# A nanobody against the strand face of ribosomal protein uL14

A protein surface that mixes hydrocarbon with charge poses a double problem: a partner has to cover the nonpolar side chains while leaving nearby charges paired or in water. The large ribosomal subunit protein uL14 of Elusimicrobium minutum presented such a site, with phenylalanine, methionine and valine lying on strands among lysines and arginines, and a glutamate in an adjoining loop.

Target sequence: MIQLRSIINVADNSGARKVQCFKVRGGHHRDIATLGDVIMCSVRDAIPTSSIKKGDVVRAVVVRVAREKRRKDGSYIRFDENAVCIINENGEPKGTRVFGPIARELRDKNFLKIISLAPEVI

Starting nanobody: QLQLVESGGGLVQAGGSLRLSCTASGSSDVMGWFRQGPGKEREFVAVIDVDNGNTYYVDSVKGRFTISRDNAKNTLYLQMNSLKSEDTAVYYCAAYVWIGPLLYDYWGKGTRVTVSS

Co-folded model of the target and the binder:
Amino acid sequence: MIQLRSIINVADNSGARKVQCFKVRGGHHRDIATLGDVIMCSVRDAIPTSSIKKGDVVRAVVVRVAREKRRKDGSYIRFDENAVCIINENGEPKGTRVFGPIARELRDKNFLKIISLAPEVI
Amino acid sequence: QLQLVESGGGLVQAGGSLRLSCTASGSSDVMGWFRQGPGKEREFVAVIDVDNGNTYYVDSVKGRFTISRDNAKNTLYLQMNSLKSEDTAVYYCAAYVWIGPLLYDYWGKGTRVTVSS
């Protein structure tokens, strides 16, 4: 689960390296995001030559969580980190590559382009 | 379609103050101010979470600018104090809305702020 103020690694080649979550989808001021949620972030660290700059406001989708999440079949999924990919308003990735495994929940939530760019879906 | 109309821009002396306003035609989840200076890319200035009122600022304006919102008037404000020449820009009001699983953004036309020395 990703909390507000969390600093999160970016798992793509968009140019952003780290982001900080400042808003999750509303509902009783929930401060937690999980796999496949779209969140608002500020860019904390970026590649110097990137079109994405430190301090920018970006959309991101959660692709990995370090905390166990129970799936409908009773199995659990957990990654060794929290990670996001940077997206546009249509849910399409800004980058052209995704690094490392991503959760299959992203396919269920129709992030099909991100799925296609990932080396491994688990 | 969410409509955003900015006002309050103008010419102001360095060290002075100015208050920008933005009236929205509907509700949103986050509202904010962005700016684009001459020959520069648009940059984030400040945002406010409409639900809980939390605010976030770019470092260069912290302590000088205050974002706020009047829920009754559906109006966003930016109080700009201790203005500097580098604050010269077109200031844009923005609103972000989750529609289903996706987050959309809407923008005003901008209001010009010029800070003279």

Every structure and outcome here was computed rather than measured, with binding predicted from a model's scoring of the interface. A script chose the swaps and applied them to the incumbent, the best design so far. Numbering is sequential along each chain and follows no antibody scheme.

## The polar rim

Trial 1 changed the binder's aspartate 51 to serine, removing a carboxylate that had formed a salt bridge with target Lys23. The swap was predicted to be harmless but brought no gain, and the starting design stayed. Ser51 hydrogen-bonded to the same lysine, which suggested that a neutral polar partner could serve about as well as a charged one here.

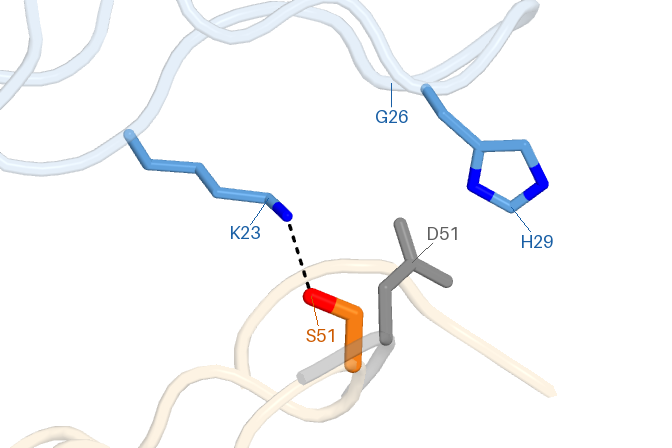
Aspartate 51 to serine beside target Lys23, Gly26 and His29, with the old side chain in gray, the new one in orange and target residues in blue. Dashes in these pictures mark polar contacts in a single prediction; the text follows the consensus of the predictions, so the two can differ.

Trial 2 combined two binder swaps, serine 28 to alanine and proline 101 to arginine. The serine had made no lasting contact, and the proline had only grazed target Arg25 and Val38. The pair was predicted to boost binding, and both swaps entered the incumbent. Ala28 remained unengaged, whereas Arg101 lay against target Lys109 and hydrogen-bonded to its backbone. The arginine seemed the likelier contributor, although this trial alone could not separate the two.

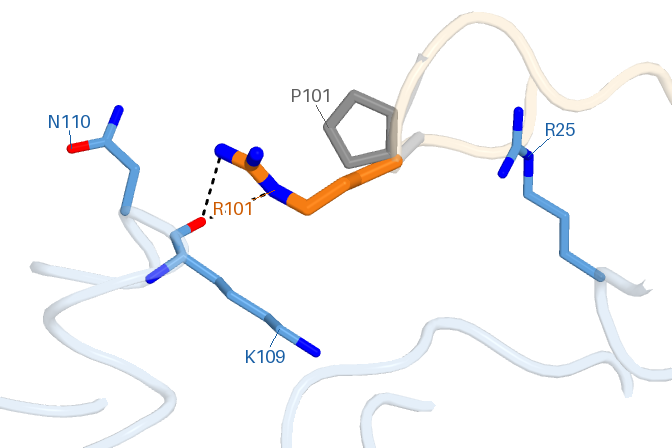
Proline 101 to arginine, with target Arg25, Lys109 and Asn110.

Trial 3 returned the binder's arginine 101 to proline, withdrawing the side chain that reached target Lys109 while keeping the alanine at position 28. This was a poorer predicted binder, so Arg101 was retained. The proline again only brushed target Arg25 and Val38, and binder Asp105 lost its packing against target Arg59. The reversal isolated a benefit of the arginine, probably its reach: even a positively charged lysine offers a backbone carbonyl to a sufficiently long hydrogen-bond donor.

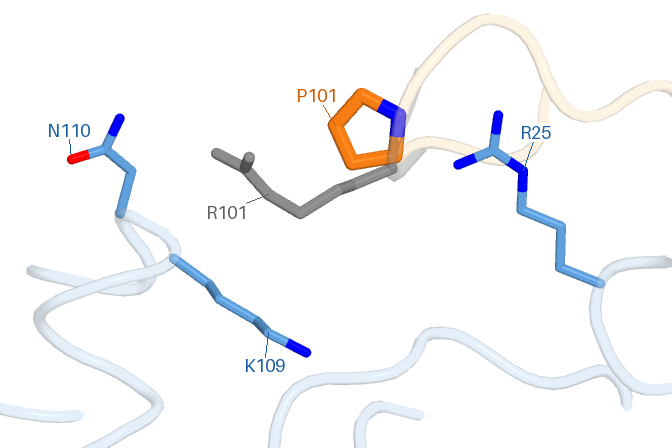
Arginine 101 to proline, with target Arg25, Lys109 and Asn110.

## The strands around target Phe22 and Met40

In trial 4, the binder's valine 30 was changed to tyrosine. The valine had rested against target Lys23 and Met40. The variant was expected to be a far weaker binder and was discarded. The model could no longer place the nanobody with confidence, so no new contacts could be trusted. A plausible explanation was that the large ring did not fit a space suited to valine.

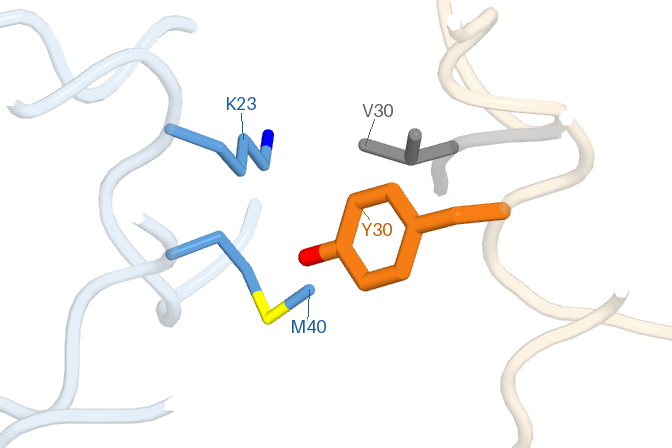
Valine 30 to tyrosine, with target Lys23 and Met40.

Trial 5 changed the binder's valine 47 to serine, at a position that leaned on the ring of target Phe22. The swap was predicted to diminish binding, and valine stayed. Ser47 scarcely reached the ring, and a new contact between binder Trp98 and target Ile39 did not compensate. The small polar side chain probably left uncovered some aromatic surface that the valine's methyl groups had shielded from water.

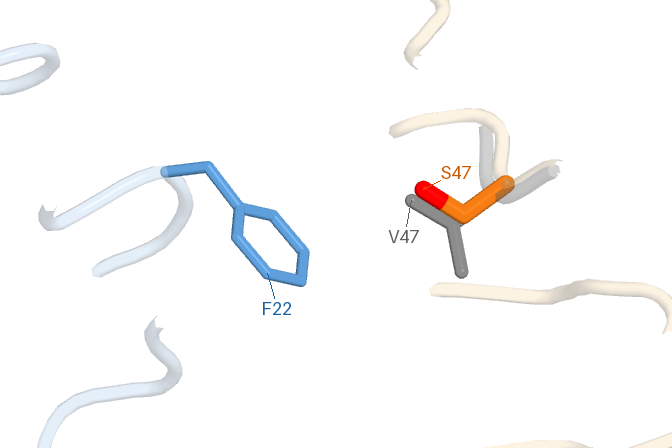
Valine 47 to serine, with target Phe22.

Trial 6 altered another binder residue touching target Phe22, changing tyrosine 56 to tryptophan. By the score the two designs were about level, and the incumbent held. Trp56 kept the contact with that ring, while binder Trp98 gained one with target Met40 and binder Tyr104 one with target Glu89. There appeared to be room for a larger aromatic group, but no reward for it.

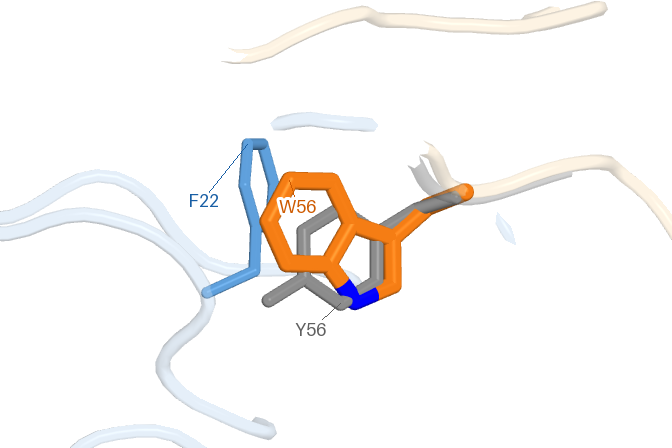
Tyrosine 56 to tryptophan, with target Phe22.

Trial 7 made two swaps in the binder, tyrosine 96 to phenylalanine and isoleucine 99 to glutamate. The tyrosine had covered target Met40, while the isoleucine had no regular partner. Together they were predicted to be harmful, and neither was kept. Phe96 still met the methionine, Glu99 found no steady contact, and binder Asp105 shifted its packing from target Arg59 to Glu89. Either the lost hydroxyl or the added charge could have been responsible, and the contacts did not distinguish them.

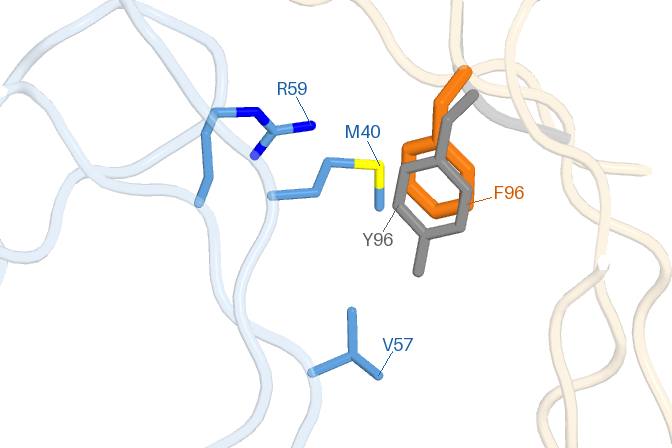
Tyrosine 96 to phenylalanine, with target Met40, Val57 and Arg59.

## From target Arg59 and Glu89 across to Lys23

Trial 8 changed the binder's aspartate 105 to serine. The aspartate had packed against target Arg59 and formed a salt bridge with it, but had also sat near the negative charge of target Glu89. The serine variant was a better predicted binder and became the incumbent. Ser105 hydrogen-bonded to both target residues, with a further backbone hydrogen bond to Glu89. A hydroxyl can both donate and accept, so it probably suited these opposite charges better than a carboxylate that attracted one and repelled the other.

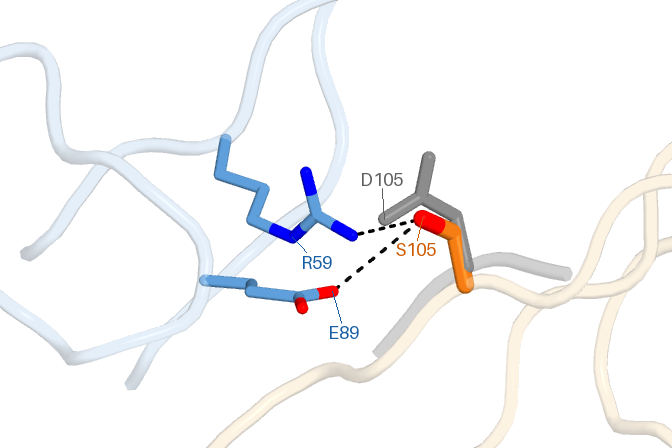
Aspartate 105 to serine, with target Arg59 and Glu89.

In trial 9 the swap was the binder's leucine 103 to glutamine. The leucine had lain across target Met40 and Arg59, making a backbone hydrogen bond to the latter. Predicted binding fell sharply, and the swap was rejected. No reliable arrangement of the complex emerged. Because glutamine is broadly similar in size, the likelier cause was the arrival of a polar amide where hydrocarbon had been packed.

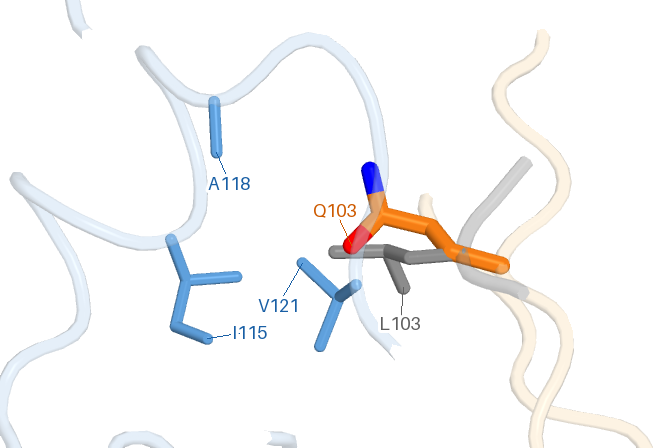
Leucine 103 to glutamine, with the earlier binder overlaid on the new pose and target Ile115, Ala118 and Val121 drawn.

Trial 10 paired the binder swaps aspartate 49 to tyrosine and leucine 102 to serine. The aspartate had lain against target Lys23 in a salt bridge, and the leucine had touched target Asn90 and Phe111. The result was far inferior by the score, leaving the incumbent in place. The model settled on no dependable pose. A lost charge pair, added bulk and reduced nonpolar contact were all possible causes, and the double swap could not separate them.

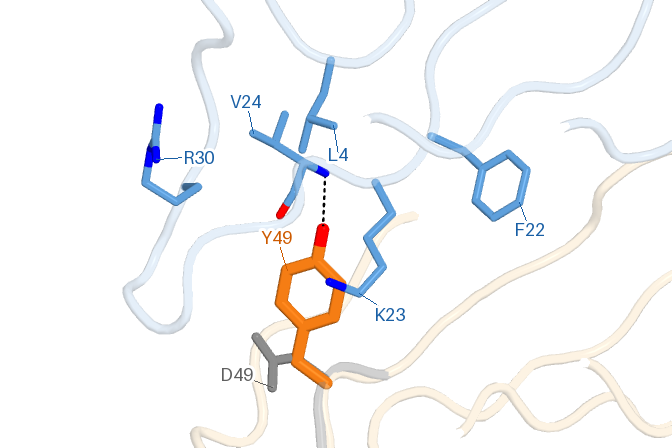
Aspartate 49 to tyrosine, with the earlier binder overlaid on the new pose and target Leu4, Phe22, Lys23, Val24 and Arg30 drawn.

Trial 11 changed the binder's valine 30 to alanine, revisiting the contact with target Lys23 and Met40. This design was expected to be a weaker binder and was not carried forward. Ala30 still touched both residues, and binder Asp51 gained contacts with target Gly27 and His28. Alanine presumably filled the space less completely. Taken with the tyrosine result, this pointed to a preference for a side chain of about valine's size.

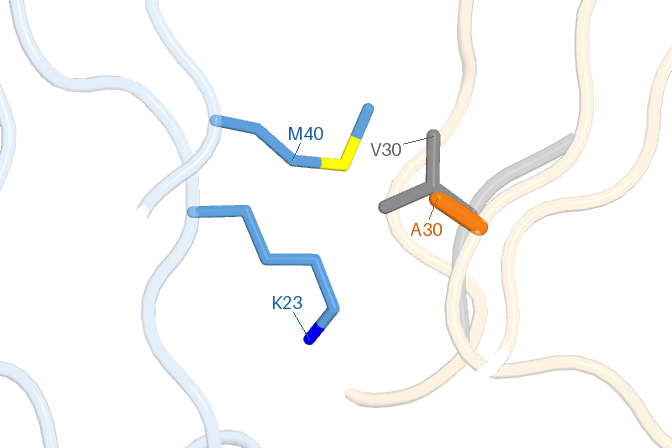
Valine 30 to alanine, with target Lys23 and Met40.

Trial 12 changed the binder's tyrosine 104 to lysine, replacing a ring that had rested on target Glu89. The swap was predicted to be helpful and joined the incumbent. Lys104 hydrogen-bonded to target Asn90. Elsewhere, binder Val30 and Asp49 reached target Phe22 and binder Tyr56 reached target Ser42, while binder Leu102 parted from target Phe111. The gain may have come from the new bond or from this wider reseating. A positive charge near target Glu89 might also have helped, though no salt bridge appeared.

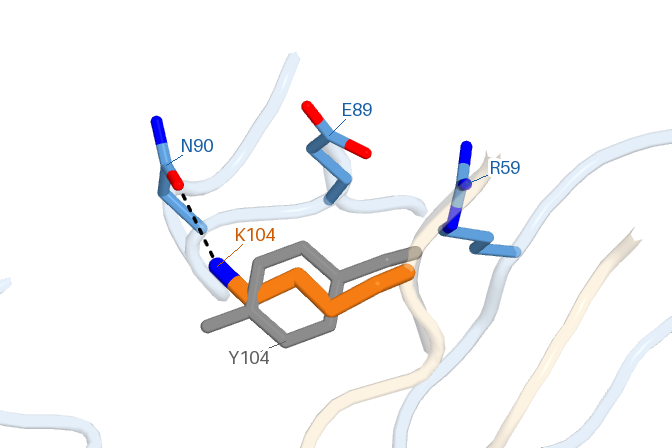
Tyrosine 104 to lysine, with target Arg59, Glu89 and Asn90.

## Rings and polar groups over the strand face

Trial 13 changed the binder's tyrosine 96 to phenylalanine, this time alone. By then the tyrosine touched both Met40 and Arg59 of the target. The swap was predicted to diminish binding and was dropped. Phe96 preserved both contacts, but binder Val30, Asp49 and Tyr56 all lost their packing against target Phe22. Binder Asp51 gained a salt bridge to target Arg30, and binder Tyr56 a hydrogen bond to target Ser42. The missing hydroxyl had shown no hydrogen bond to the target, so its contribution may have been indirect, through the seating of the nanobody.

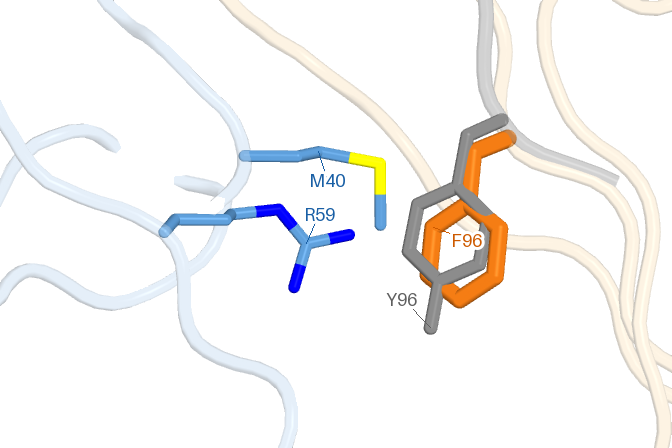
Tyrosine 96 to phenylalanine, with target Met40 and Arg59.

In trial 14, the binder's tyrosine 56 was changed to phenylalanine. In this incumbent the tyrosine contacted target Phe22, Ser42, Gly55 and Val57, and hydrogen-bonded to the glycine's backbone. The variant was inferior by the score, so tyrosine remained. Of those partners Phe56 kept only Phe22, from which binder Val30 and Asp49 drew away. The hydroxyl probably anchored the ring. Tryptophan, tolerated earlier, also carries a hydrogen-bond donor, but it had shown no such bond and was tried in a different incumbent.

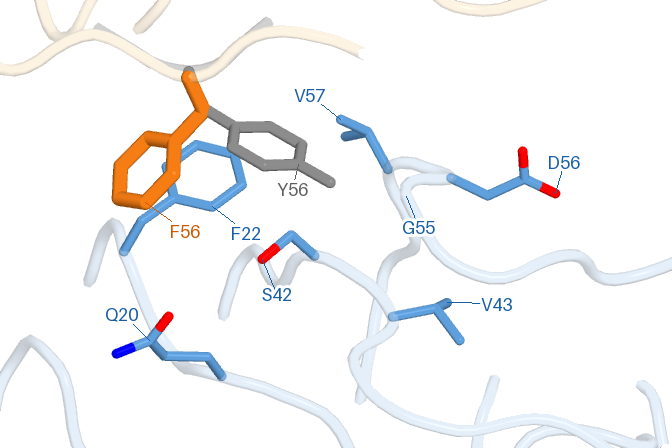
Tyrosine 56 to phenylalanine, with target residues including Phe22, Ser42, Gly55 and Val57.

Trial 15 combined the binder swaps tyrosine 96 to phenylalanine and serine 105 to aspartate. The tyrosine had lain on target Met40 and Arg59, and the serine had bonded to target Arg59 and Glu89. The combination gave a poorer predicted binder and was set aside. Phe96 touched only the methionine. Asp105 recovered the salt bridge to the arginine and kept a backbone hydrogen bond to the glutamate, but again brought two negative charges together. Both residues had been disfavored in separate comparisons, although their shares of this loss could not be assigned.

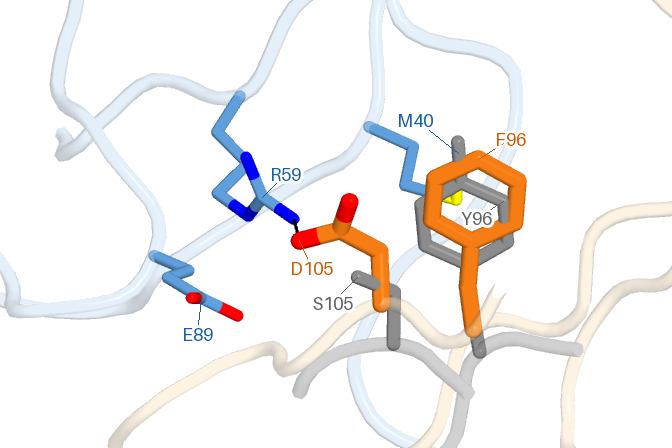
Serine 105 to aspartate and tyrosine 96 to phenylalanine, with target Met40, Arg59 and Glu89.

Trial 16 changed the binder's tryptophan 98 to phenylalanine. The tryptophan had stretched along target Lys23, Val24 and Arg25 and hydrogen-bonded to the backbone of target Val38. Predicted binding was essentially unchanged, and the incumbent kept its tryptophan. Phe98 retained the packing without the hydrogen bond, while binder Arg101 regained its bond to the backbone of target Lys109 and binder Leu102 its contact with target Phe111. Either aromatic packing was the main contribution here, or those gains offset the loss.

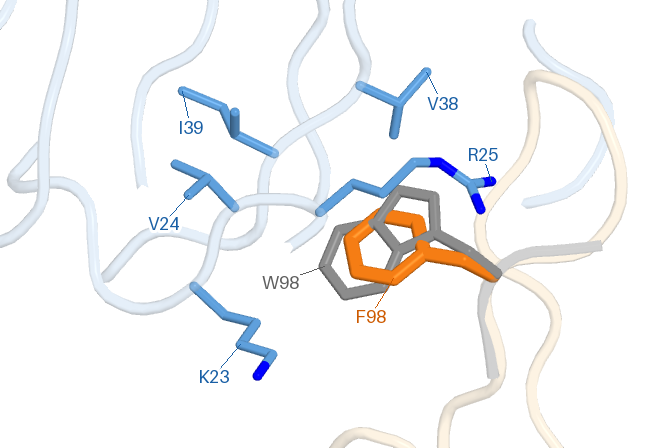
Tryptophan 98 to phenylalanine, with target Lys23, Val24, Arg25, Val38 and Ile39.

Trial 17 made the single binder swap aspartate 49 to tyrosine. The aspartate had nestled against target Phe22 and Lys23, forming a salt bridge with the lysine. The variant was expected to be a much weaker binder and was rejected. Its placement on the target was too uncertain to interpret. This swap was thus enough for a large predicted loss without any change at binder position 102, although the missing charge and the added bulk remained equally plausible causes.

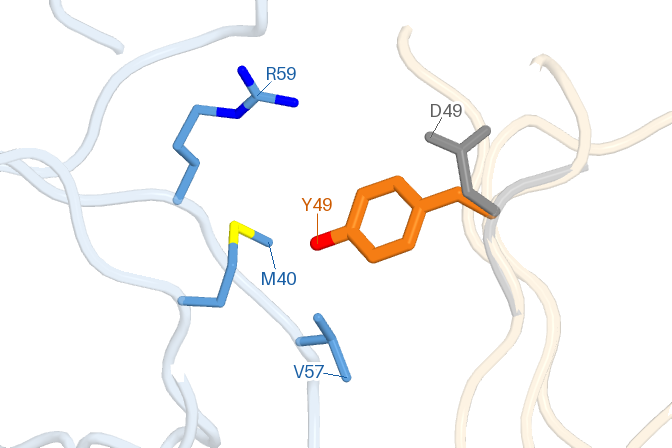
Aspartate 49 to tyrosine, with the earlier binder overlaid on the new pose and target Met40, Val57 and Arg59 drawn.

## The interface as a whole

The best design overall was the incumbent established in trial 12. It carried serine 28 to alanine, proline 101 to arginine, tyrosine 104 to lysine and aspartate 105 to serine. It was a far better predicted binder than the starting nanobody, and its interface was modelled with confidence.

Final nanobody: QLQLVESGGGLVQAGGSLRLSCTASGSADVMGWFRQGPGKEREFVAVIDVDNGNTYYVDSVKGRFTISRDNAKNTLYLQMNSLKSEDTAVYYCAAYVWIGRLLKSYWGKGTRVTVSS

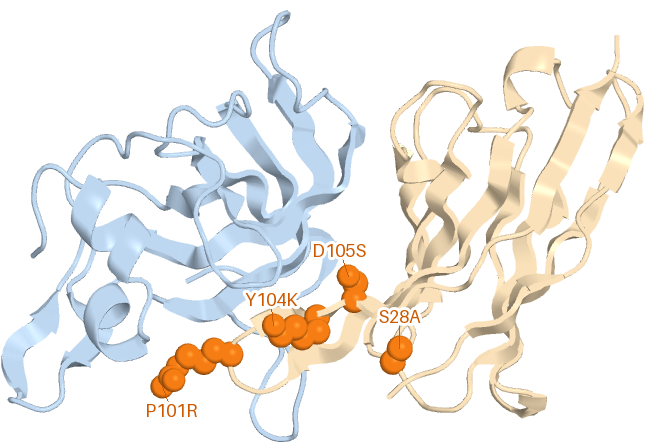
The whole final complex, with the target in pale blue, the binder in pale orange and the side chains that differ from the start as orange spheres.

Over target Phe22, Lys23 and Met40, the predictions favored keeping a closely fitted core. In the binder this meant valine at positions 30 and 47, leucine at 103, and a compact aspartate at 49 to pair with the target's lysine. Tyrosine was preferred to phenylalanine at binder positions 56 and 96. There was more latitude at 98, which accepted phenylalanine, and at 51, which accepted serine, while 56 tolerated tryptophan in an earlier incumbent.

The predicted gains that could be traced to single swaps all lay in the binder's third hypervariable loop: an arginine at 101 to reach target Lys109, a lysine at 104 to bond with target Asn90, and a neutral hydroxyl at 105 between target Arg59 and Glu89. The predictions weighed most heavily against a bulky tyrosine at binder position 30 or 49 and a polar glutamine at 103. They also disfavored alanine at 30, serine at 47, and a negative charge at 105, where a salt bridge to one target residue came with likely repulsion from another.